Fitting an Antibody to a Charged Protein Surface

A surface that mixes opposite charges with exposed hydrophobic side chains poses a chemical problem: a binder must cover the hydrophobic groups without stranding a charge or pressing it against its like. The putative restriction endonuclease domain-containing protein of Fimbriimonas ginsengisoli offered such a site, spread over helix, strand and loop. All structures and binding outcomes described here were computed, and none was measured.

Target sequence: MAGASRNQLELQSALATEIGAALKGRPCRLLGQDTKVWIDKTNVYFYPDATIACPPNFVDDANGVIDNPTVIFEVLSTGTATFDRSAKFADYRSLSSLRDYVLIDSERRVVEVFSLEDGEWLVRSYESGSMRIPSVNVDVDLDELYRHVVLK

Starting antibody Fv: VH: QVQLPESGPRLVKPSETLSLTCSVSGESISNEAVYWTWIRQHPGKGLEWIGNIIAIGVKQYSPSLKTRLTISIDTSKNQFYLRLNSATAADTAVYYCARAHIELDEDGMEFKIIDVWGQGTTVTVSS VL: DIVMTQSPLSLPVTPGEPASISCRSSQSFDDGNRRDYIDWYLQKPGQSPQLLIYLASNRFSGVPDRFSGSGSGTYFTLKISRVEAEDVGVYYCMQNTRQQPTFGQGTKVEIK

Predicted structure:
């Protein structure tokens, strides 16, 4: 695993700022990139760039492991988008707590929000304005999210 | 050669459900690089994208049709489906299934092209 | 939603002459890499649409070199350098960003 790029670091910081403020006073908490998510059905551990859980269930406090994400955020690098949309997402969906899965592109202004609505997973793409994360009733302004990101 | 024949009833009564099947041949419907797509063409008018689905069941719907629309997939039959509830005369159209294939540009950025179309099936919504 | 507007809607042509169709989008396709996600399709009489041009200017496999696409920003053009009788049909531009695809109204090309 290579170290995080400048853009990935800036996006992770912006997520923490924007989501953290929106979640104040609620049982939902944002957890950062060192959080491990255990997928019990496949016995796999994933390391999302951020996650929201309402509230987090720490199955292993010492190692920062939860099993109940409501929202997963992944900051994409070149070449990973197909896996994040397919096999990784399929594993995350096996967790009954999951309601939204958010893919943030680090090389262009694009966010995809995969949301569980009426028993179906739907995807919406955002290139401007605010993205909506329905399960937690949060909107994130893409101008704020990408403010310090250097795009080619 | 990939082929995408559409099938289903050609006449639908108002308020009933319009249901179509796309049978994919020459390729596995489980291809992760493909968005399996429905598009329609109204009489004497242009083309309208309806929605798409990928093999793991993630969907994208036209906002104007979303409340009446279900797209589904059956990987064991290599088929995907269109259901449009509460049909009206405005739903009279030629319906196409299509393959929207994901490609990468020179910078590694994804884009989609619709490179294979079915032959189309005409559905009439009339009393 | 991105609205695509074609001009002209009807284009009578004489074989051997050039033809040009324009397509204007209601907004630019700026996604940080400045790619123009505009595709062109031809629907010949009685057939399904077929892809001619993708990403504004790239010819799809098997498309004759008399077809070319150009443009940027909000204005795009499909040109046929020498129209042949087999080129008759309805031409559509389409934007295909990560948002929903939308099509122009179509341009009917027919022999005078």
């Amino acid at each position: 695993m290579a170290g995080a790029s400048r853009n990935q670091l800036e996006l992770q910081s912006a997520l923490a700022t924007e989501i953290g403020a929106a979640l104040k006073g609620r049982p939902c908490r944002l957890l950062g990139q060192d959080t491990k998510v255990w997928i019990d059905k496949t016995n796999v551990y994933f390391y999302p760039d951020a996650t929201i859980a309402c509230p987090p269930n720490f199955v292993d406090d010492a190692n920062g492991v939860i099993d109940n994400p409501t929202v997963i955020f992944e900051v994409l690098s070149t070449g990973t988008a197909t896996f994040d949309r397919s096999a990784k997402f399929a594993d995350y969906r096996s967790l009954s707590s999951l309601r939204d899965y958010v893919l943030i592109d680090s090389e262009r202004r694009v966010v995809e929000v995969f949301s569980l609505e009426d028993g179906e997973w739907l995807v919406r793409s955002y290139e401007s304005g605010s993205m909506r994360i329905p399960s937690v009733n949060v909107d994130v302004d893409l101008d704020e999210l990408y403010r310090h990101v250097v795009l080619k | 050669q990939v082929q995408l024949p559409e099938s289903g009833p050609r006449l639908v009564k108002p308020s009933e459900t319009l249901s179509l099947t796309c049978s994919v041949s020459g390729e596995s419907i489980s291809n992760e690089a493909v968005y399996w797509t429905w598009i329609r063409q109204h009489p004497g008018k242009g083309l309208e994208w309806i929605g798409n689905i990928i093999a793991i069941g993630v969907k994208q719907y036209s906002p104007s049709l979303k409340t009446r629309l279900t797209i589904s997939i059956d990987t064991s039959k290599n088929q995907f489906y269109l259901r449009l509830n509460s049909a009206t005369a405005a739903d009279t159209a030629v319906y196409y299934c299509a393959r929207a294939h994901i490609e990468l540009d020179e910078d590694g950025m994804e884009f989609k092209i619709i490179d294979v179309w079915g032959q189309g099936t005409t559905v009439t919504v009339s009393s | 939603d991105i609205v695509m507007t074609q001009s002209p809607l009807s284009l009578p042509v004489t074989p051997g002459e050039p033809a040009s169709i324009s397509c204007r989008s209601s907004q630019s396709f700026d996604d940080g890499n400045r790619r123009d996600y505009i595709d062109w399709y031809l629907q010949k009489p009685g057939q399904s649409p077929q892809l001619l041009i993708y990403l504004a200017s790239n010819r799809f496999s098997g498309v004759p070199d008399r077809f070319s696409g150009s443009g940027s920003g909000t204005y795009f053009t499909l040109k046929i350098s020498r129209v042949e009788a087999e080129d008759v049909g309805v031409y559509y531009c389409m934007q295909n960003t990560r948002q929903q695809p939308t099509f122009g109204q179509g341009t009917k090309v027919e022999i005078k």

Residues are numbered sequentially along each chain. Each trial was compared with the baseline, the best design up to that point.

1. Trial 1 combined the light-chain replacements G32P and Y37W. Gly32 had grazed target Lys152, and Tyr37 had hydrogen-bonded to target Arg108. Predicted binding was reduced. The model could not place the variant with confidence, so neither new contacts nor individual blame could be assigned.

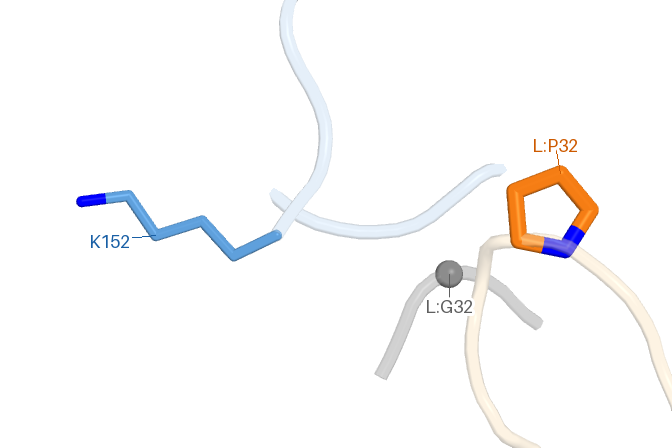
Light-chain G32P is shown near target Lys152, with old side chains in gray, new ones in orange and target residues in blue. Each close-up shows one of several predicted models, with close polar atoms joined by dashes; the text counts only contacts that most of the models share.

2. Light-chain R98P removed an arginine that formed a salt bridge with target Glu112 and lay against Val110, close to the target's Arg85 and Arg108. The variant was predicted to bind better and became the baseline. Pro98 rested on target Val110 and Glu127, and its backbone hydrogen-bonded to Ser125. Relief from the neighboring positive charges probably outweighed the lost salt bridge.

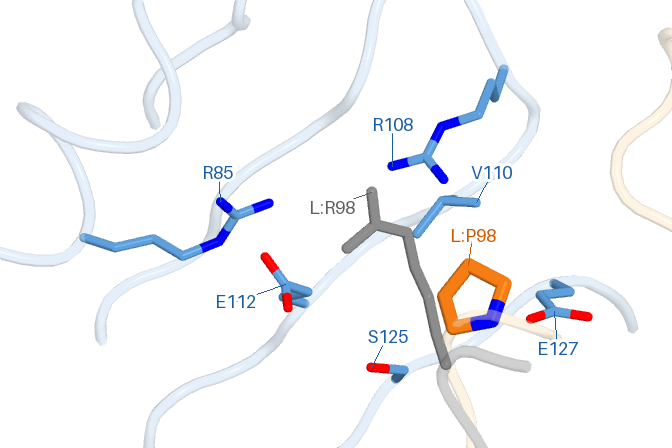
Light-chain R98P is shown with target Arg85, Arg108, Val110, Glu112, Ser125 and Glu127.

3. Heavy-chain I102E put an acid in place of an isoleucine that only brushed target Arg85. Predicted binding was essentially unchanged, and the baseline stood. Glu102 gained a salt bridge to Arg85 and a hydrogen bond to target Thr82, but these may only have repaid the cost of drawing a carboxylate out of water.

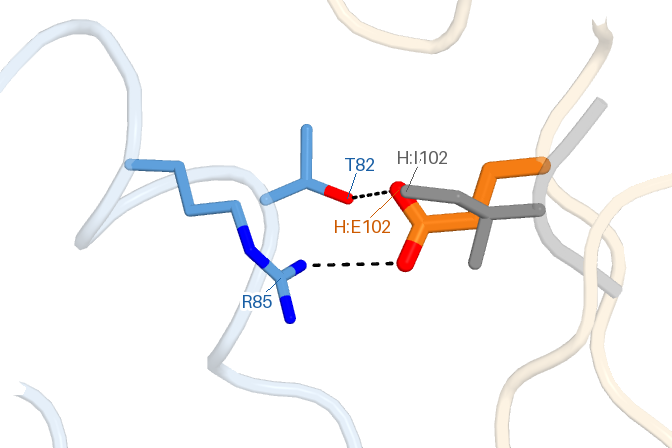
Heavy-chain I102E is shown with target Thr82 and Arg85.

4. Light-chain D31Q replaced an aspartate whose backbone hydrogen-bonded to that of target Arg109. The modelled interaction stayed about as strong, and Asp31 was retained. Gln31 made only glancing contact with target Arg109 and Leu151, while light-chain Arg34 settled against target Lys152. The loop apparently could trade one peripheral contact for another.

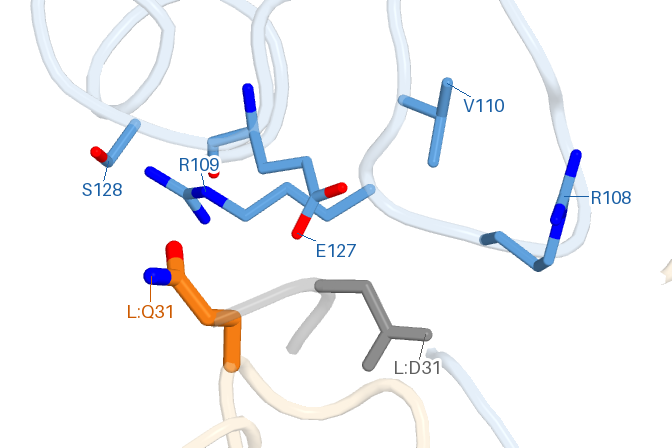
Light-chain D31Q is shown with target Arg108, Arg109, Val110, Glu127 and Ser128.

5. Heavy-chain Q60Y introduced an aromatic ring where glutamine had lain against target Val123. By the model, this variant was far less likely to bind, and no reliable pose emerged. The rigid, bulkier tyrosine may not have fitted beside the target strand.

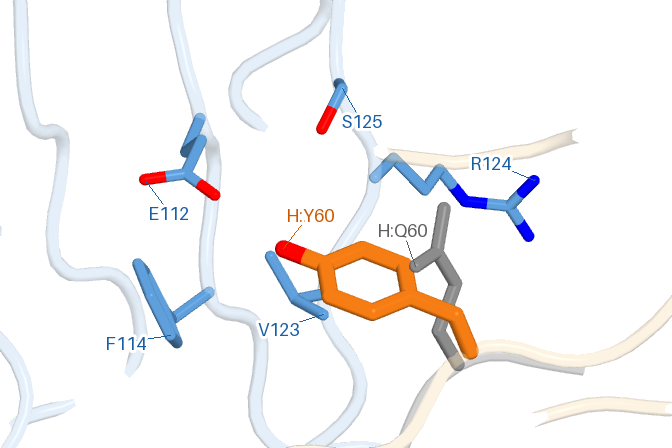
Heavy-chain Q60Y, laid onto the baseline pose, is shown with target Glu112, Phe114, Val123, Arg124 and Ser125.

6. Light-chain G32R and P98G were made together. Gly32 had skimmed target Arg109 and Leu151; Pro98 had contacted target Val110, Ser125 and Glu127. The pair was predicted to bind worse. Arg32 pressed against the similarly charged target Arg109, and Gly98 scarcely reached Ser125 and Glu127. Repulsion, lost packing or a looser loop could each have contributed.

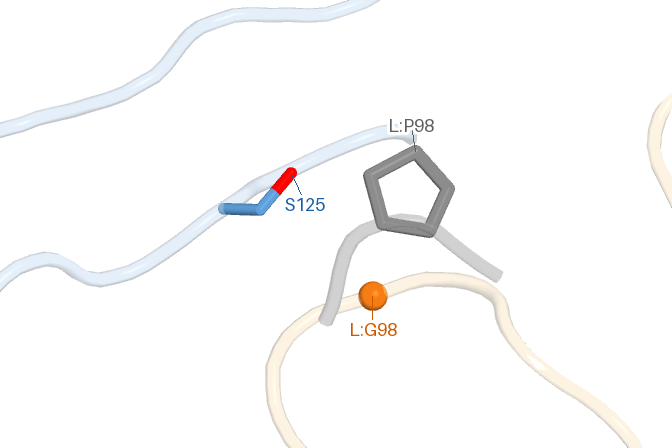
Light-chain P98G is shown near target Ser125, with the old binder laid onto the new pose.

7. Heavy-chain K59R exchanged one base for another. Lys59 had formed a salt bridge with target Glu120, packed against Glu120 and Leu122, and made backbone hydrogen bonds with target Trp121 and Val123. The modelled interaction got weaker. Arg59 kept all these contacts, so they did not explain the result, although heavy-chain Ile56 lost its packing on target Phe89 and Arg93. The larger side chain perhaps disturbed the seating of the loop.

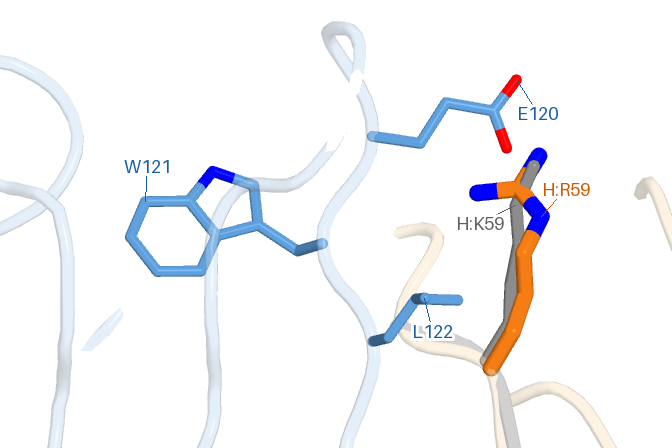
Heavy-chain K59R is shown with target Glu120, Trp121 and Leu122.

8. Light-chain Q99N shortened, by one methylene group, an amide side chain that rested on target Ser125 and Glu127. Predicted binding was improved, and the replacement joined R98P in the baseline. Asn99 lay against target Arg124 and Ser125 and hydrogen-bonded to the Ser125 backbone, a bond its shorter reach probably suited. The pose also shifted, bringing heavy-chain Val58 onto target Leu122 and letting light-chain Tyr37 hydrogen-bond to target Glu127, at the expense of some helix contacts.

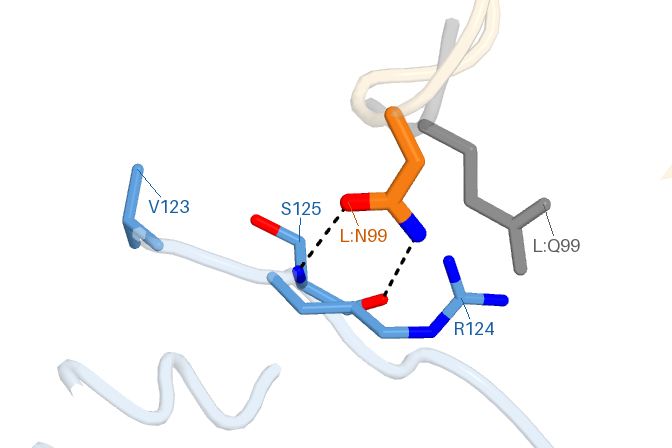
Light-chain Q99N is shown with target Val123, Arg124 and Ser125, the old binder laid onto the new pose.

9. Heavy-chain Y61L replaced a tyrosine that hydrogen-bonded to target Glu120 and covered both Glu120 and Leu122. The model found binding about equally likely, and Tyr61 stayed. Leu61 kept only the packing against Leu122, suggesting that this nonpolar contact mattered more than the hydrogen bond.

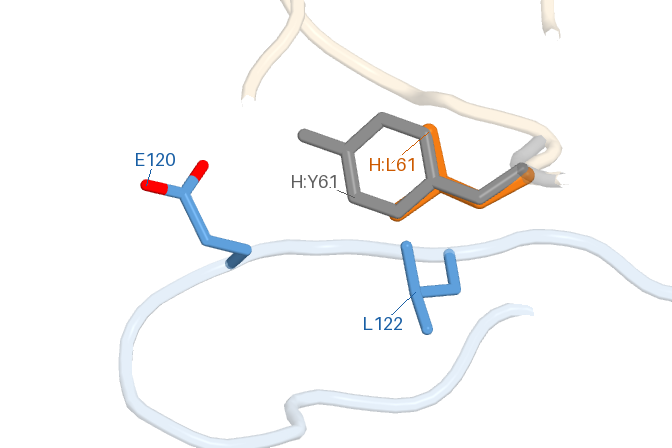
Heavy-chain Y61L is shown with target Glu120 and Leu122.

10. Light-chain I38V trimmed a residue that had no consistent contact with the target. Predicted binding hardly moved, and the baseline was kept. Val38 also stayed clear of the target, which probably left this small change little to act on.

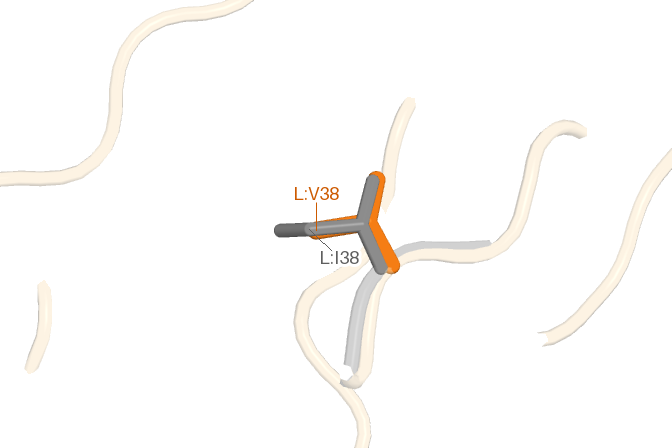
Light-chain I38V is shown, with no target residue near enough to draw.

11. Heavy-chain K59L and E110D altered two residues that formed salt bridges, Lys59 with target Glu120 and Glu110 with target Arg85. The variant was less likely to bind, by the model. Asp110 preserved its bridge; Leu59 kept the backbone bonds and packed on target Glu120 and Leu122 but could not pair with the acid. That loss was a plausible cause, though the trial did not separate the replacements.

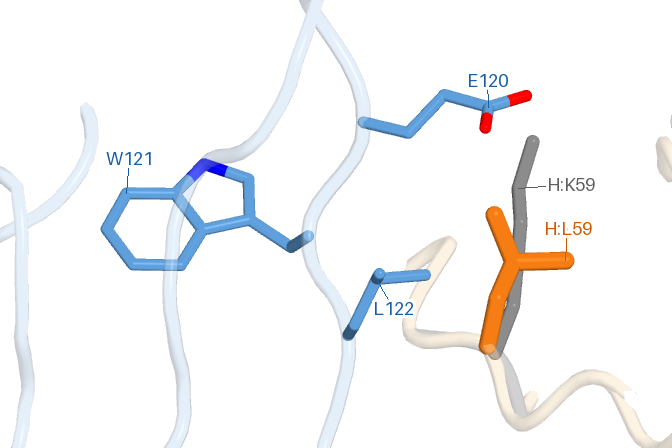
Heavy-chain K59L is shown with target Glu120, Trp121 and Leu122.

12. Heavy-chain G57I and V58G moved a branched side chain one position along the loop. Gly57 had just reached target Trp121, whereas Val58 had nestled against target Phe114, Trp121, Leu122 and Val123. Predicted binding fell. In a shifted pose, Ile57 met target Phe89, Arg93 and Trp121, but Gly58 left the hydrophobic patch nearly untouched, and heavy-chain Ile56 lost its backbone bond to Arg93. The new packing apparently could not make up for the old.

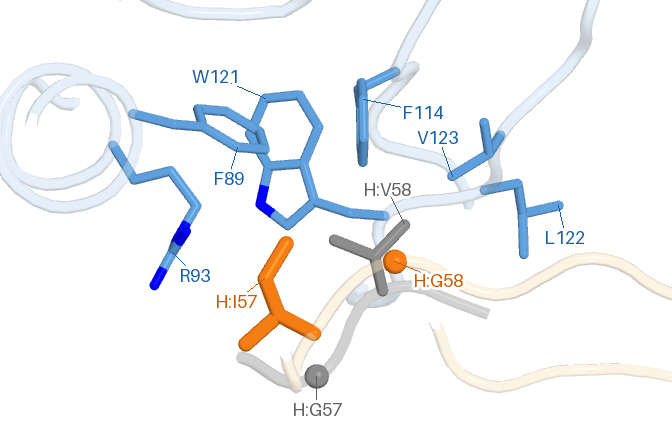
Heavy-chain G57I and V58G are shown with target Phe89, Arg93, Phe114, Trp121, Leu122 and Val123.

13. Heavy-chain K59V, made alone, removed the lysine paired with target Glu120. It was predicted to bind worse. Val59 retained the backbone bonds and touched target Leu122, but the salt bridge vanished and heavy-chain Tyr61 lost its packing on Leu122. Since arginine had also fallen short, the position seemed to need lysine's slender shape as well as its charge.

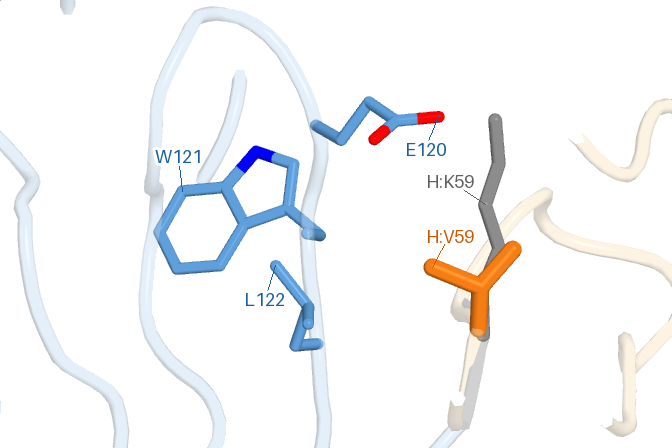
Heavy-chain K59V is shown with target Glu120, Trp121 and Leu122.

14. Heavy-chain M109W was combined with light-chain G32F. Met109 had lain against target Arg108 and Val110, while Gly32 now had no lasting target contact. The modelled interaction got stronger, and both replacements entered the baseline. Trp109 covered the same two residues, Phe32 brushed target Glu127, and the backbone of light-chain Asp31 gained a hydrogen bond to target Ser128. A broad indole ring can suit both arginine and valine, but neither replacement could be credited alone.

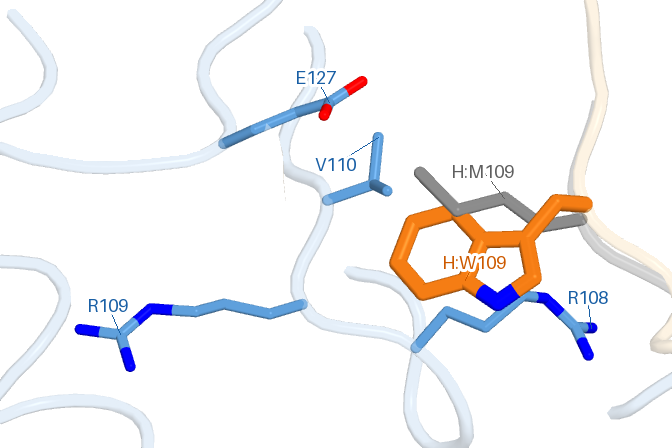
Heavy-chain M109W is shown with target Arg108, Arg109, Val110 and Glu127.

15. Light-chain Y37L replaced a tyrosine that leaned on target Glu127 and hydrogen-bonded to it. Predicted binding remained much the same, so Tyr37 was kept. Leu37 had no stable target contact, but light-chain Arg35 formed a salt bridge with Glu127 and may have compensated.

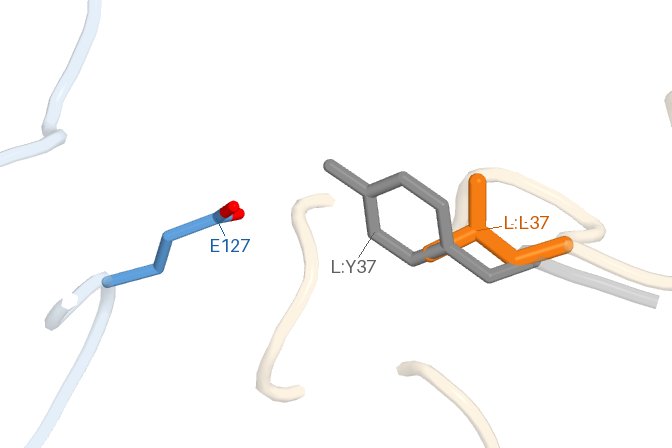
Light-chain Y37L is shown with target Glu127.

16. Heavy-chain Y61D placed an acid where tyrosine had hydrogen-bonded to target Glu120 and packed against Glu120 and Leu122. The variant was predicted to bind far worse. Asp61 hardly contacted Leu122. Unlike leucine, it gave up the nonpolar packing and brought a negative charge near Glu120, which together probably explained the difference.

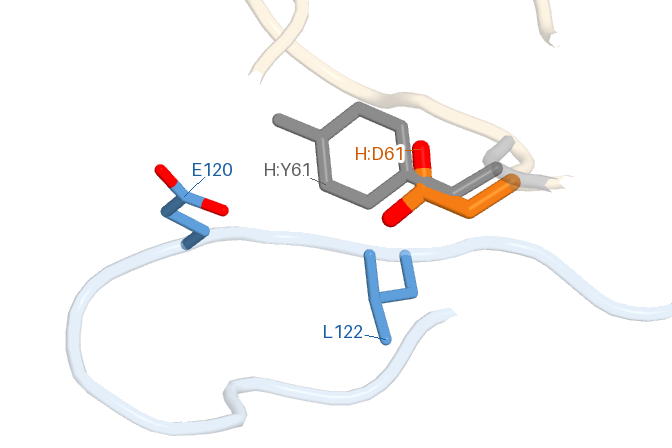
Heavy-chain Y61D is shown with target Glu120 and Leu122.

17. Heavy-chain E110R reversed the charge of the glutamate paired with target Arg85. Predicted binding was about unchanged, and the baseline remained. Arg110 packed against Arg85 despite their like charges. The contacts did not explain this tolerance, but the salt bridge appeared dispensable.

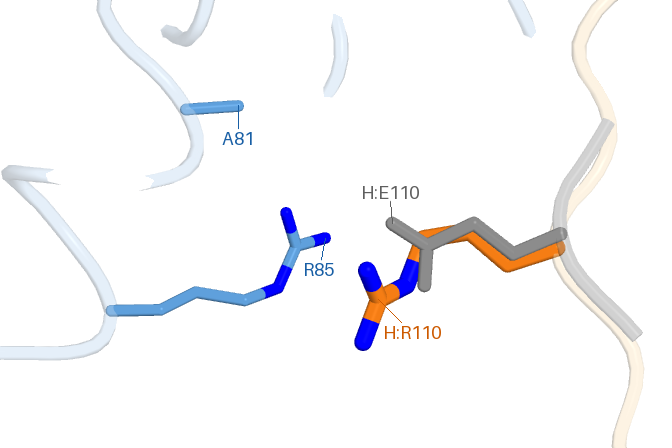
Heavy-chain E110R is shown with target Ala81 and Arg85.

The best design came from trial 14 and carried light-chain G32F, R98P and Q99N with heavy-chain M109W. It was predicted to bind far better than the starting antibody, with a confidently modelled interface.

Final antibody Fv: VH: QVQLPESGPRLVKPSETLSLTCSVSGESISNEAVYWTWIRQHPGKGLEWIGNIIAIGVKQYSPSLKTRLTISIDTSKNQFYLRLNSATAADTAVYYCARAHIELDEDGWEFKIIDVWGQGTTVTVSS VL: DIVMTQSPLSLPVTPGEPASISCRSSQSFDDFNRRDYIDWYLQKPGQSPQLLIYLASNRFSGVPDRFSGSGSGTYFTLKISRVEAEDVGVYYCMQNTPNQPTFGQGTKVEIK

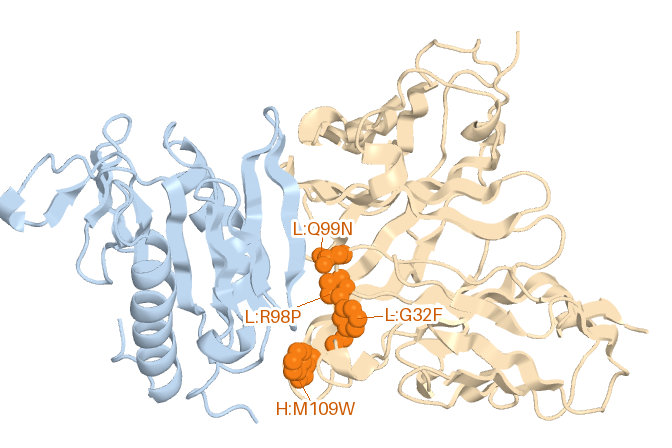
The whole final complex is shown with the target in pale blue, the binder in pale orange and side chains that differ from the start as orange spheres.

The predictions favored a binder anchored on the target strand from Glu120 to Ser125. In the heavy chain, that meant valine at 58 against the target's hydrophobic patch, lysine at 59 beside target Glu120, glutamine at 60 against target Val123, and tyrosine or leucine at 61 over target Leu122. In the light chain, they favored uncharged proline at 98 and a short amide at 99 to engage the backbone of target Ser125. Heavy-chain Trp109, over target Arg108 and Val110, was favored in combination with light-chain Phe32.

The model disfavored arginine or valine at heavy-chain 59, tyrosine at 60, aspartate at 61, and moving the side chain from 58 to 57. It also argued against arginine at light-chain 98, among the target's own arginines. Heavy-chain salt bridges to target Arg85 made little predicted difference, so a charge pair alone was a poor guide to what this surface preferred.